Student: The target is the transcriptional regulator MraZ, from the FCB group.

Target sequence: MPDEIPQFIGEYEDVPVDPKGRLIVPLAIRKELPLGVNSFVVARWFDGCLAGFDPGVWHRVLQQLLALDGGQRQARQLRRSVAGGAMEAKIDRQGRLLIPRKLLDRANIMERATVSGAIDHVEIWNPARYVEYMNETDQRLEEIVETYGLR

Starting minibinder: VDEVDRIDDGNFSLAELATQYLVVRYLYQYRIARTTNPALRRLYERLLERVSARLERAMARAAREQ

Predicted starting complex, target first:
């Protein structure tokens, strides 16, 4: 059976982001990381947010990549490409996640962020963009329910 | 409409696309292994097929551009 992935839930609005790119990860989210893990792997994600993953999840993704042994050189090139698409962000003693300002800028995250648990990862959003996304999702939810038979 | 179909390839580097597709593929595989709902399992299997094809195309494009 696959190893358990941490589950992150909750919506935390108006999280301050300081000029260095530090924001406090809510304790309810941080506590779900495995014992001894003090980081998230952060990447640009769908709909213009940033995603944060448990490093264990990231390592399993990399293990799948290493299992692709099609010509070794191609695998090395792919590994470099994947590693360049994400970076590990440390969480300090006060619970502050340090995200490079350049990455925050690409997601239009300035002085405030919305931090949302997305079950198998965490999302960090520009607050206005998050509201826009949620409004779009509400409008499409009826279509999704009818398409997949969910109630 | 799944999340893979909503990705705008023009706004992400090949590194970012490859990362997104690999993580999504892993998460779909994880969900397939754990779900007991046959309809949801078949949905994830279709999504897995689509993201795997996108990953393959991204890899082929990366090889041509390197």
């Amino acid at each position: 059976m696959p190893d358990e992935i941490p589950q992150f839930i909750g919506e935390y609005e108006d999280v301050p982001v300081d000029p260095k790119g530090r924001l406090i990860v809510p304790l309810a989210i941080r506590k779900e990381l495995p014992l001894g893990v003090n980081s998230f792997v952060v990447a640009r994600w769908f709909d213009g947010c940033l995603a944060g993953f448990d490093p264990g999840v990231w390592h399993r993704v990399l293990q799948q990549l290493l299992a692709l042994d099609g010509g070794q050189r191609q695998a090395r090139q792919l590994r470099r490409s994947v590693a360049g698409g994400a970076m590990e962000a440390k969480i300090d003693r006060q619970g502050r996640l340090l995200i490079p300002r350049k990455l925050l800028d690409r997601a239009n995250i300035m002085e405030r962020a919305t931090v949302s648990g997305a079950i198998d990862h965490v999302e960090i959003w520009n607050p206005a963009r998050y509201v826009e996304y949620m409004n779009e999702t509400d409008q499409r939810l009826e279509e999704i329910v009818e398409t997949y038979g969910l109630r | 409409v799944d999340e893979v179909d909503r990705i705008d390839d023009g706004n992400f580097s090949l590194a970012e696309l490859a990362t997104q597709y690999l993580v999504v593929r892993y998460l779909y595989q994880y969900r397939i292994a754990r779900t007991t709902n046959p309809a949801l399992r078949r949905l994830y299997e279709r999504l897995l097929e689509r993201v795997s094809a996108r990953l393959e195309r991204a890899m082929a494009r990366a090889a041509r551009e390197q």

Tutor: All structures and effects on binding here are computed predictions, not measurements.

Student: What does A15P do to the binder?

Tutor: A15, in the binder's first helix, rests against target S81. The mutation is predicted to be neutral. Proline keeps that contact and is probably tolerated because it sits near the start of the helix. The starting design stays.

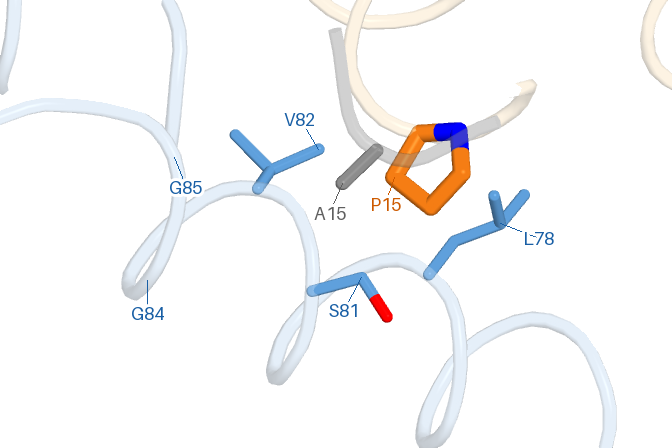
A15P beside target S81, G84 and G85, with the old side chain gray, the new one orange and target residues blue. Here and below, any dashes link polar atoms that lie close in one sampled model; some don't hold up in repeat predictions, and the text doesn't count them.

Student: What about R25H/Y26V?

Tutor: In the same helix, R25 grazes target Q64, while Y26 lies against target I5, V57, R60 and V61. The pair is predicted to be deleterious, and the binder cannot be placed reliably. Losing the broad aromatic ring may matter, but either mutation could be responsible.

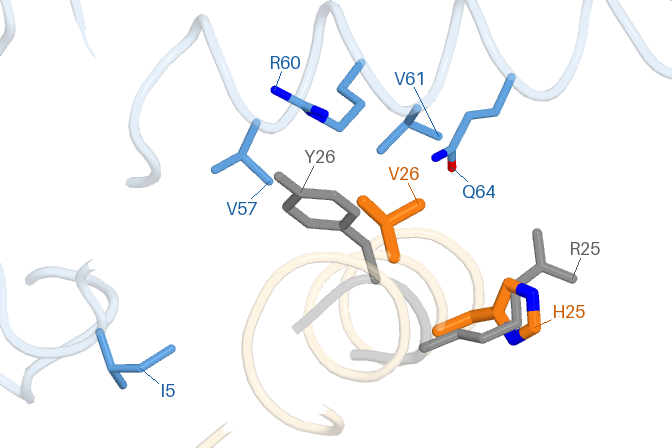
R25H/Y26V with target I5, V57, R60, V61 and Q64.

Student: And A15I/L27K?

Tutor: A15 meets target S81, and L27, further along the helix, leans on target D120. This candidate is predicted to be strongly deleterious. With no dependable model of the complex, crowding by isoleucine and the cost of lysine's charge are only possibilities.

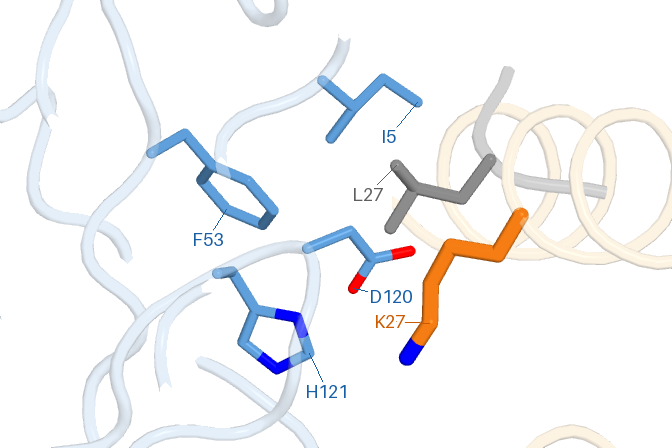
L27K near target I5, F53, D120 and H121.

Student: How does A18Y/T19Y/M59V fare?

Tutor: A18 brushes target L78 and V82. T19 contacts target W58 and G85 and hydrogen bonds to the V82 backbone, while M59, in the second helix, touches target L78. Together the mutations are predicted to be neutral.

The binder shifts. Y18 meets target L78, and Y19 adds target A43 and trades its hydrogen bond for one to the R44 backbone. V59 loses touch, as do binder I7 and L43, so gains and losses may cancel. None of these mutations is kept.

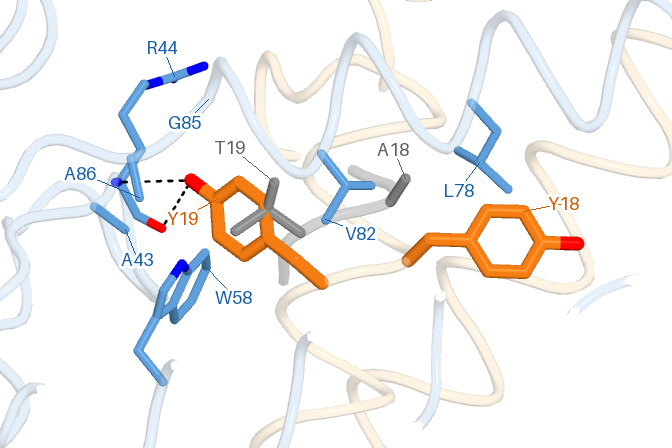
A18Y/T19Y among target A43, R44, W58, L78, V82 and G85.

Student: What does L27K do alone?

Tutor: It replaces the leucine against target D120 and is predicted to be deleterious, leaving the binding position uncertain. Lysine beside an aspartate sounds attractive, but target F53 and I5 are also nearby, and a partly nonpolar site may suit leucine better.

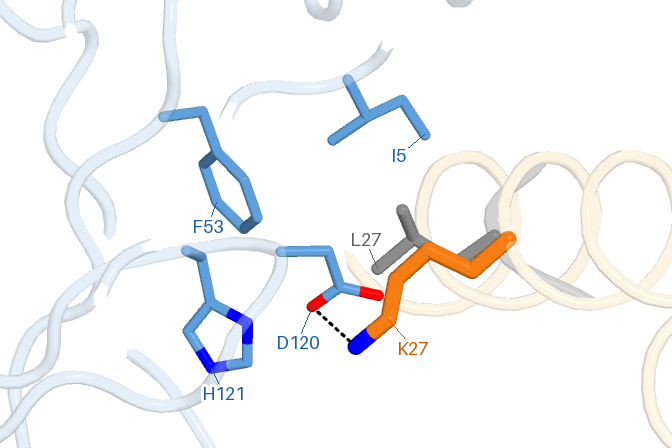
L27K with target I5, F53, D120 and H121.

Student: What happens with E16L/R25E/Q66H?

Tutor: E16 forms salt bridges with target R44 and R106. R25 and the terminal Q66 only skim target Q64 and Q77, respectively. The prediction is deleterious, with no trustworthy placement. Leucine cannot pair with arginines, which makes E16L a plausible cause, though it is not isolated.

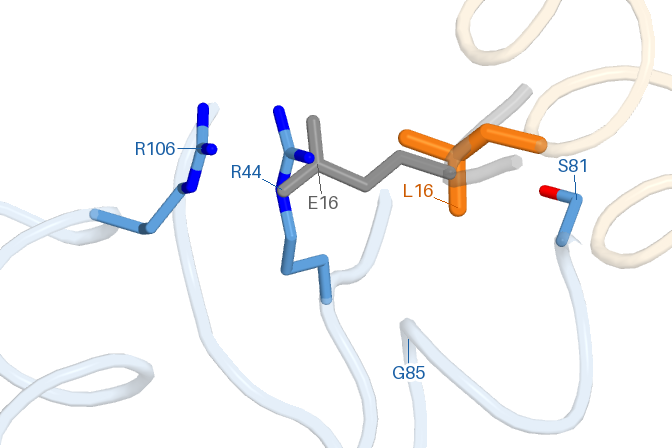
E16L near target R44 and R106.

Student: And R25K/Q29Y?

Tutor: R25 lightly touches target Q64, and Q29 hydrogen bonds to it. These mutations are predicted to be deleterious, and the model finds no convincing arrangement. Lysine preserves the charge, so I suspect the loss of glutamine's hydrogen bond, but arginine's shape could matter too.

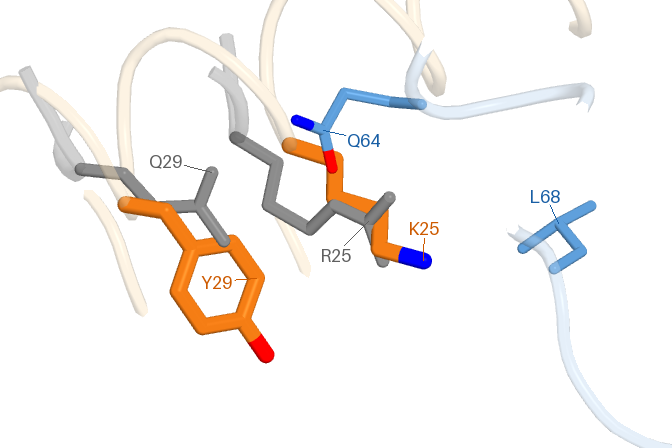
R25K/Q29Y near target Q64 and L68.

Student: What about E3L?

Tutor: E3, in the binder's opening loop, makes only glancing contact with target F46. The mutation is predicted to be strongly beneficial. Leucine settles against F46, and binder L55 joins it. Binder R6 no longer sits near the like charge of target R140, while M59 lets go of target L78. A nonpolar side chain probably suits the exposed aromatic ring better than a carboxylate does. This becomes the best design so far.

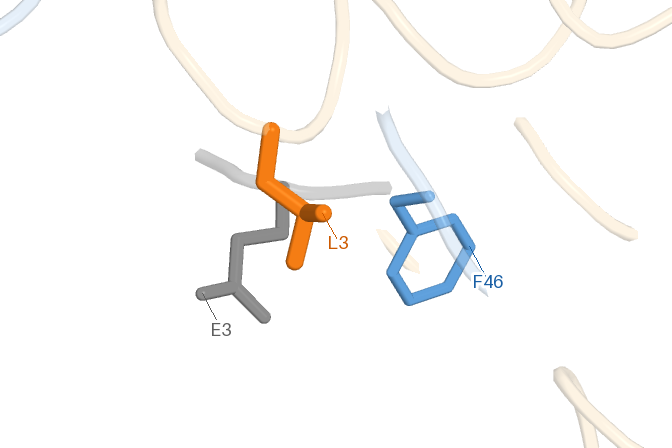
E3L beside target F46.

Student: What does L22M/Y26V do on that background?

Tutor: L22 contacts target L65 and V82, and Y26 now covers target V57, R60, V61 and Q64. The pair is predicted to be neutral and is not carried forward. M22 trades V82 for V61, and V26 retains only R60 and V61. New contacts may compensate, including a salt bridge from binder R6 to target E123. Tyrosine at 26 is therefore dispensable in at least this setting.

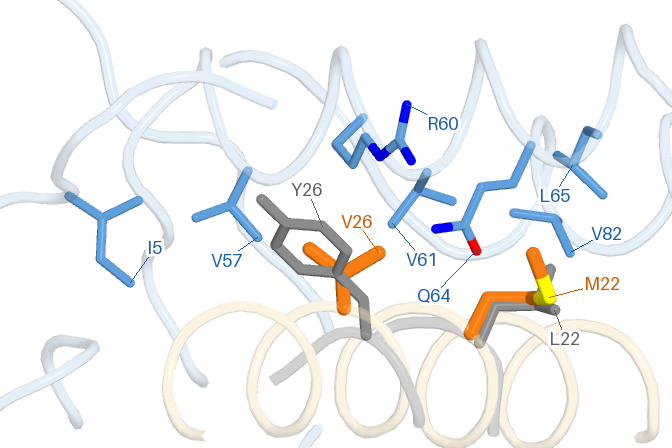
L22M/Y26V with target V57, R60, V61, Q64, L65 and V82.

Student: How about V1L?

Tutor: V1, at the binder's tip, has no lasting contact with the target. Leucine here is predicted to be deleterious. It reaches target I144, but binder L55 leaves target F46. The new contact may come at the expense of a more useful one.

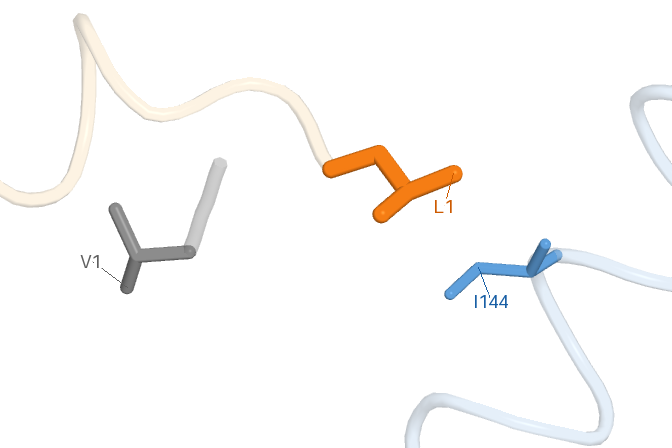
V1L near target I144, with the old binder superimposed on the new pose.

Student: And V24W/Y30R?

Tutor: V24 nestles against target W45 and F46. Y30 touches target I5 and hydrogen bonds to its backbone and to target E4. The combination is predicted to be strongly deleterious, with no reliable bound structure. Tryptophan may be too large for valine's space, although the loss of Y30 could also contribute.

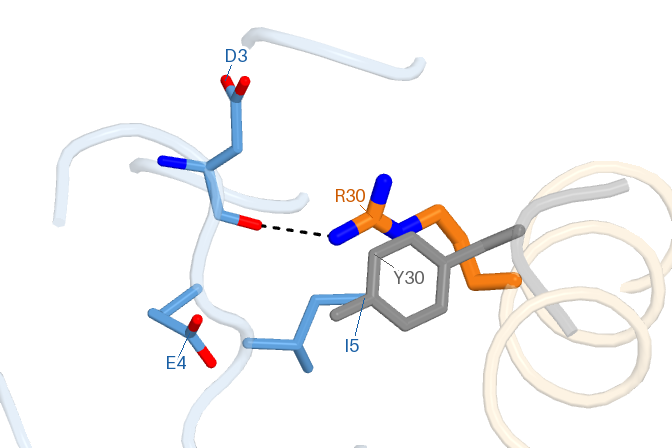
Y30R near target D3, E4 and I5.

Student: What about Y30H/L43Q?

Tutor: Y30 holds target E4 and I5 as just described, while L43, in the second helix, has no persistent target contact in this design. The pair is predicted to be beneficial. H30 keeps a ring against I5 and hydrogen bonds to the backbone of target D3, although binder R34 loses its salt bridge to E4. Q43 stays off the interface. Histidine may fit this target loop better, but the credit cannot be divided. Both mutations join E3L in the best design so far.

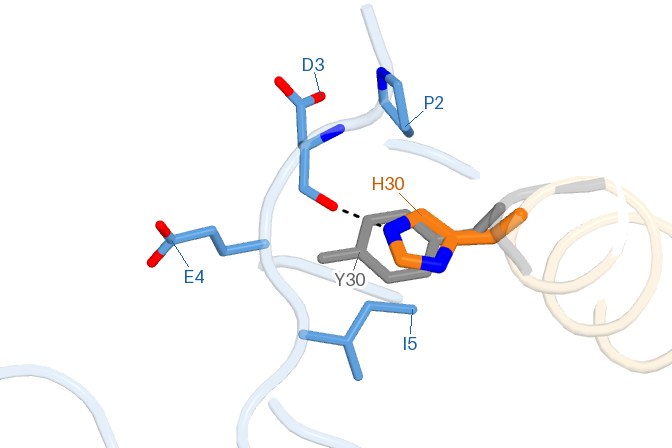
Y30H with target P2, D3, E4 and I5.

Student: How does V1A/A15V/L22T fare?

Tutor: V1 now grazes target R140, A15 sits against target G84, and L22 contacts target L65, L78 and V82. This candidate is predicted to be strongly deleterious. A1 has no stable contact, and V15 meets S81 instead of G84. T22 touches V61 and L65 but gives up L78 and V82. A short polar side chain probably covers that hydrophobic patch poorly, and branching at 15 may add to the cost.

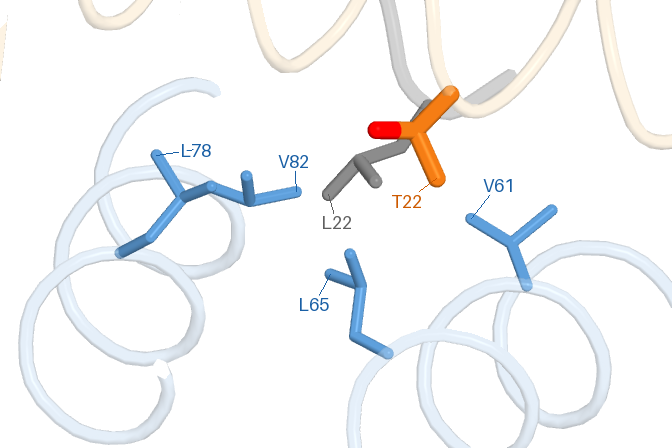
L22T among target V61, L65, L78 and V82.

Student: And L14A/A15K?

Tutor: L14 just reaches target S81, and A15 lies on target G84. The prediction is strongly deleterious. A14 loses contact, and K15 rests on S81 rather than G84. Lysine may be too long for the close approach that alanine allows, though L14 might also support the binder's fold.

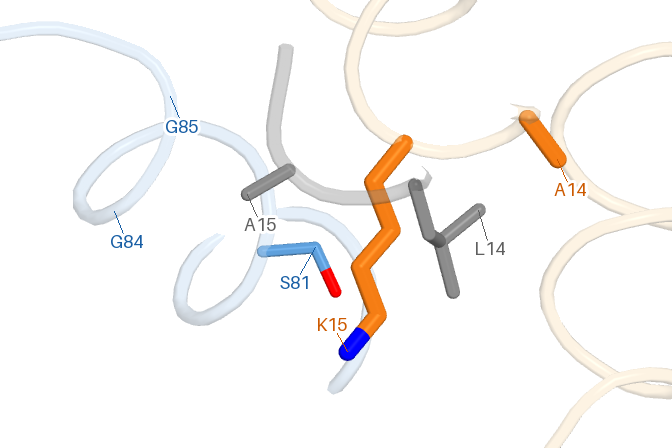
L14A/A15K near target S81, G84 and G85.

Student: What does I7V/V23T/R34N do?

Tutor: I7, in the opening loop, touches target F46. V23 sits among target W45, F53, W58 and V61, and R34 has no regular partner on the target at this stage. The mutations are predicted to be strongly deleterious. V7 keeps F46 and N34 makes no steady contact, but T23 loses W58 and V61. Putting a hydroxyl into this hydrophobic pocket is the likeliest problem.

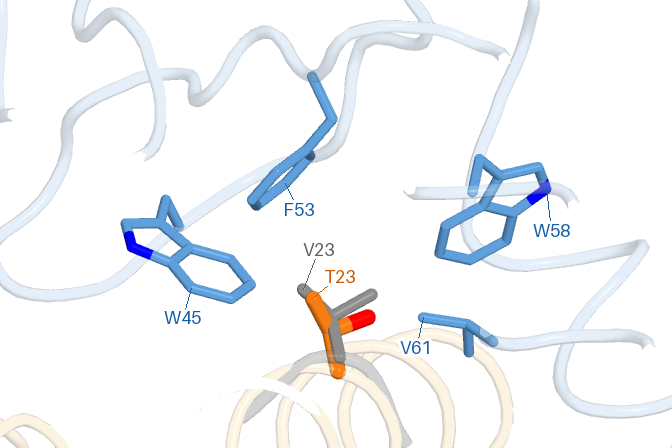
V23T among target W45, F53, W58 and V61.

Student: What about A15G/L27K/L55K?

Tutor: A15 contacts target G84, L27 contacts target D120, and L55 now only brushes target F46. This set is predicted to be strongly deleterious, and where the binder sits is unclear. L27K is already unfavorable alone in the starting design. Glycine may also loosen the helix, and K55 could bring charge toward the F46 patch.

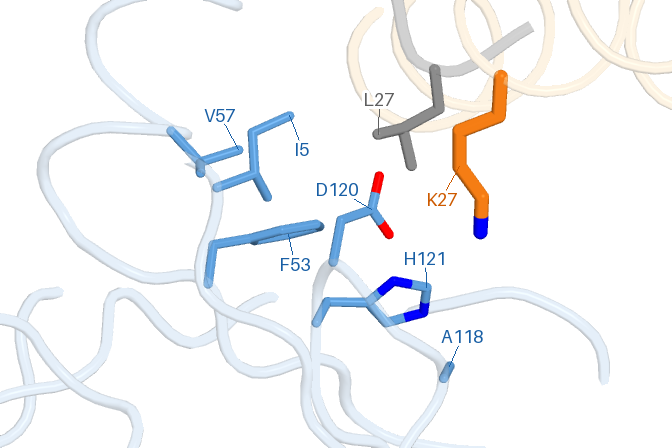
L27K near target I5, F53, V57, D120 and H121.

Student: And F12L/L27P?

Tutor: F12, just before the first helix, lies against target R44 and W45, while L27 adjoins target D120. The pair is predicted to be strongly deleterious, with no credible docking arrangement. Proline in mid-helix probably disrupts the backbone, and leucine at 12 lacks a flat ring to lay against arginine.

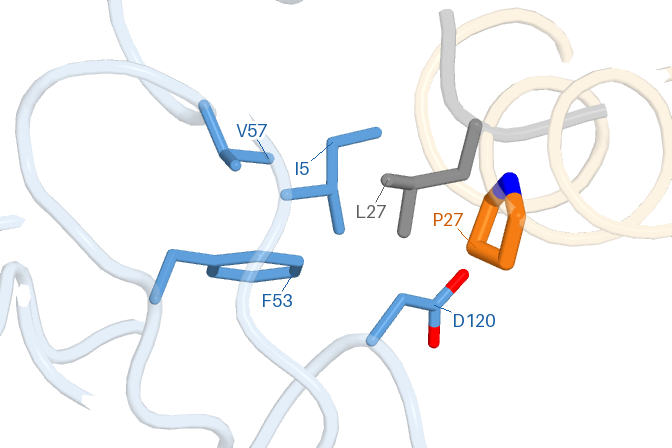
L27P near target I5, F53, V57 and D120.

Student: What happens with Q20M/V23M/A60E?

Tutor: Q20 contacts target W45 and F46 and hydrogen bonds to the target R44 backbone. V23 occupies the pocket of target W45, F53, W58 and V61, while A60, in the second helix, lies off the interface. The combination is predicted to be beneficial, and all three mutations are kept.

M20 gives up the hydrogen bond but retains W45 and F46. M23 keeps valine's partners, binder V24 loses W45, and E60 makes no lasting contact. Flexible methionines may fill this aromatic surface better, though the contacts alone do not explain the gain, and no mutation is isolated.

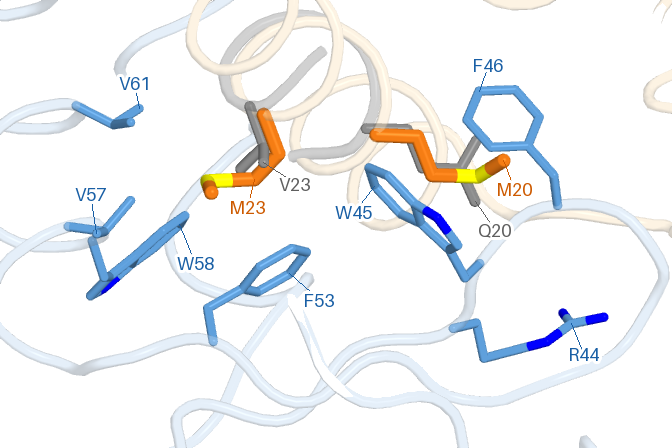
Q20M/V23M with target R44, W45, F46, F53, W58 and V61.

Student: Which design is best overall?

Tutor: The one carrying E3L/Q20M/V23M/Y30H/L43Q/A60E. It is predicted to bind much better than the starting design, and its interface is modelled with confidence.

Final sequence: VDLVDRIDDGNFSLAELATMYLMVRYLYQHRIARTTNPALRRQYERLLERVSARLERAMERAAREQ

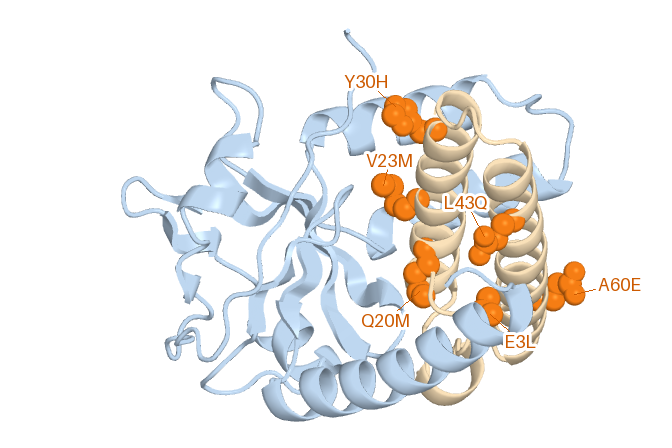
The final complex, with the target pale blue, the binder pale orange and the side chains that differ from the start as orange spheres.

Student: So what does this target want from a binder?

Tutor: The predictions favor a helix with a nonpolar central face: methionines at binder 20 and 23 against the target's aromatic cluster of W45, F46, F53 and W58, leucine or methionine at 22 against target L65, and leucine at 27. Binder I7, V24, V51 and L55 surround target F46. Leucine at 3 gives the clearest single gain, although its own contact with F46 does not persist in the final model.

Around that core, the favored design keeps a compact residue at 15, a glutamate at 16 for target R44 and R106, a histidine at 30 for the target's N-terminal loop, and an arginine at 31 for target D120.

The predictions argue against lysine at 27 and leucine at 1, each unfavorable alone. Less certainly, because these mutations come in combinations, they disfavor threonine at 22 or 23, branched or long side chains at 15, tryptophan at 24 and proline in the middle of the binding helix.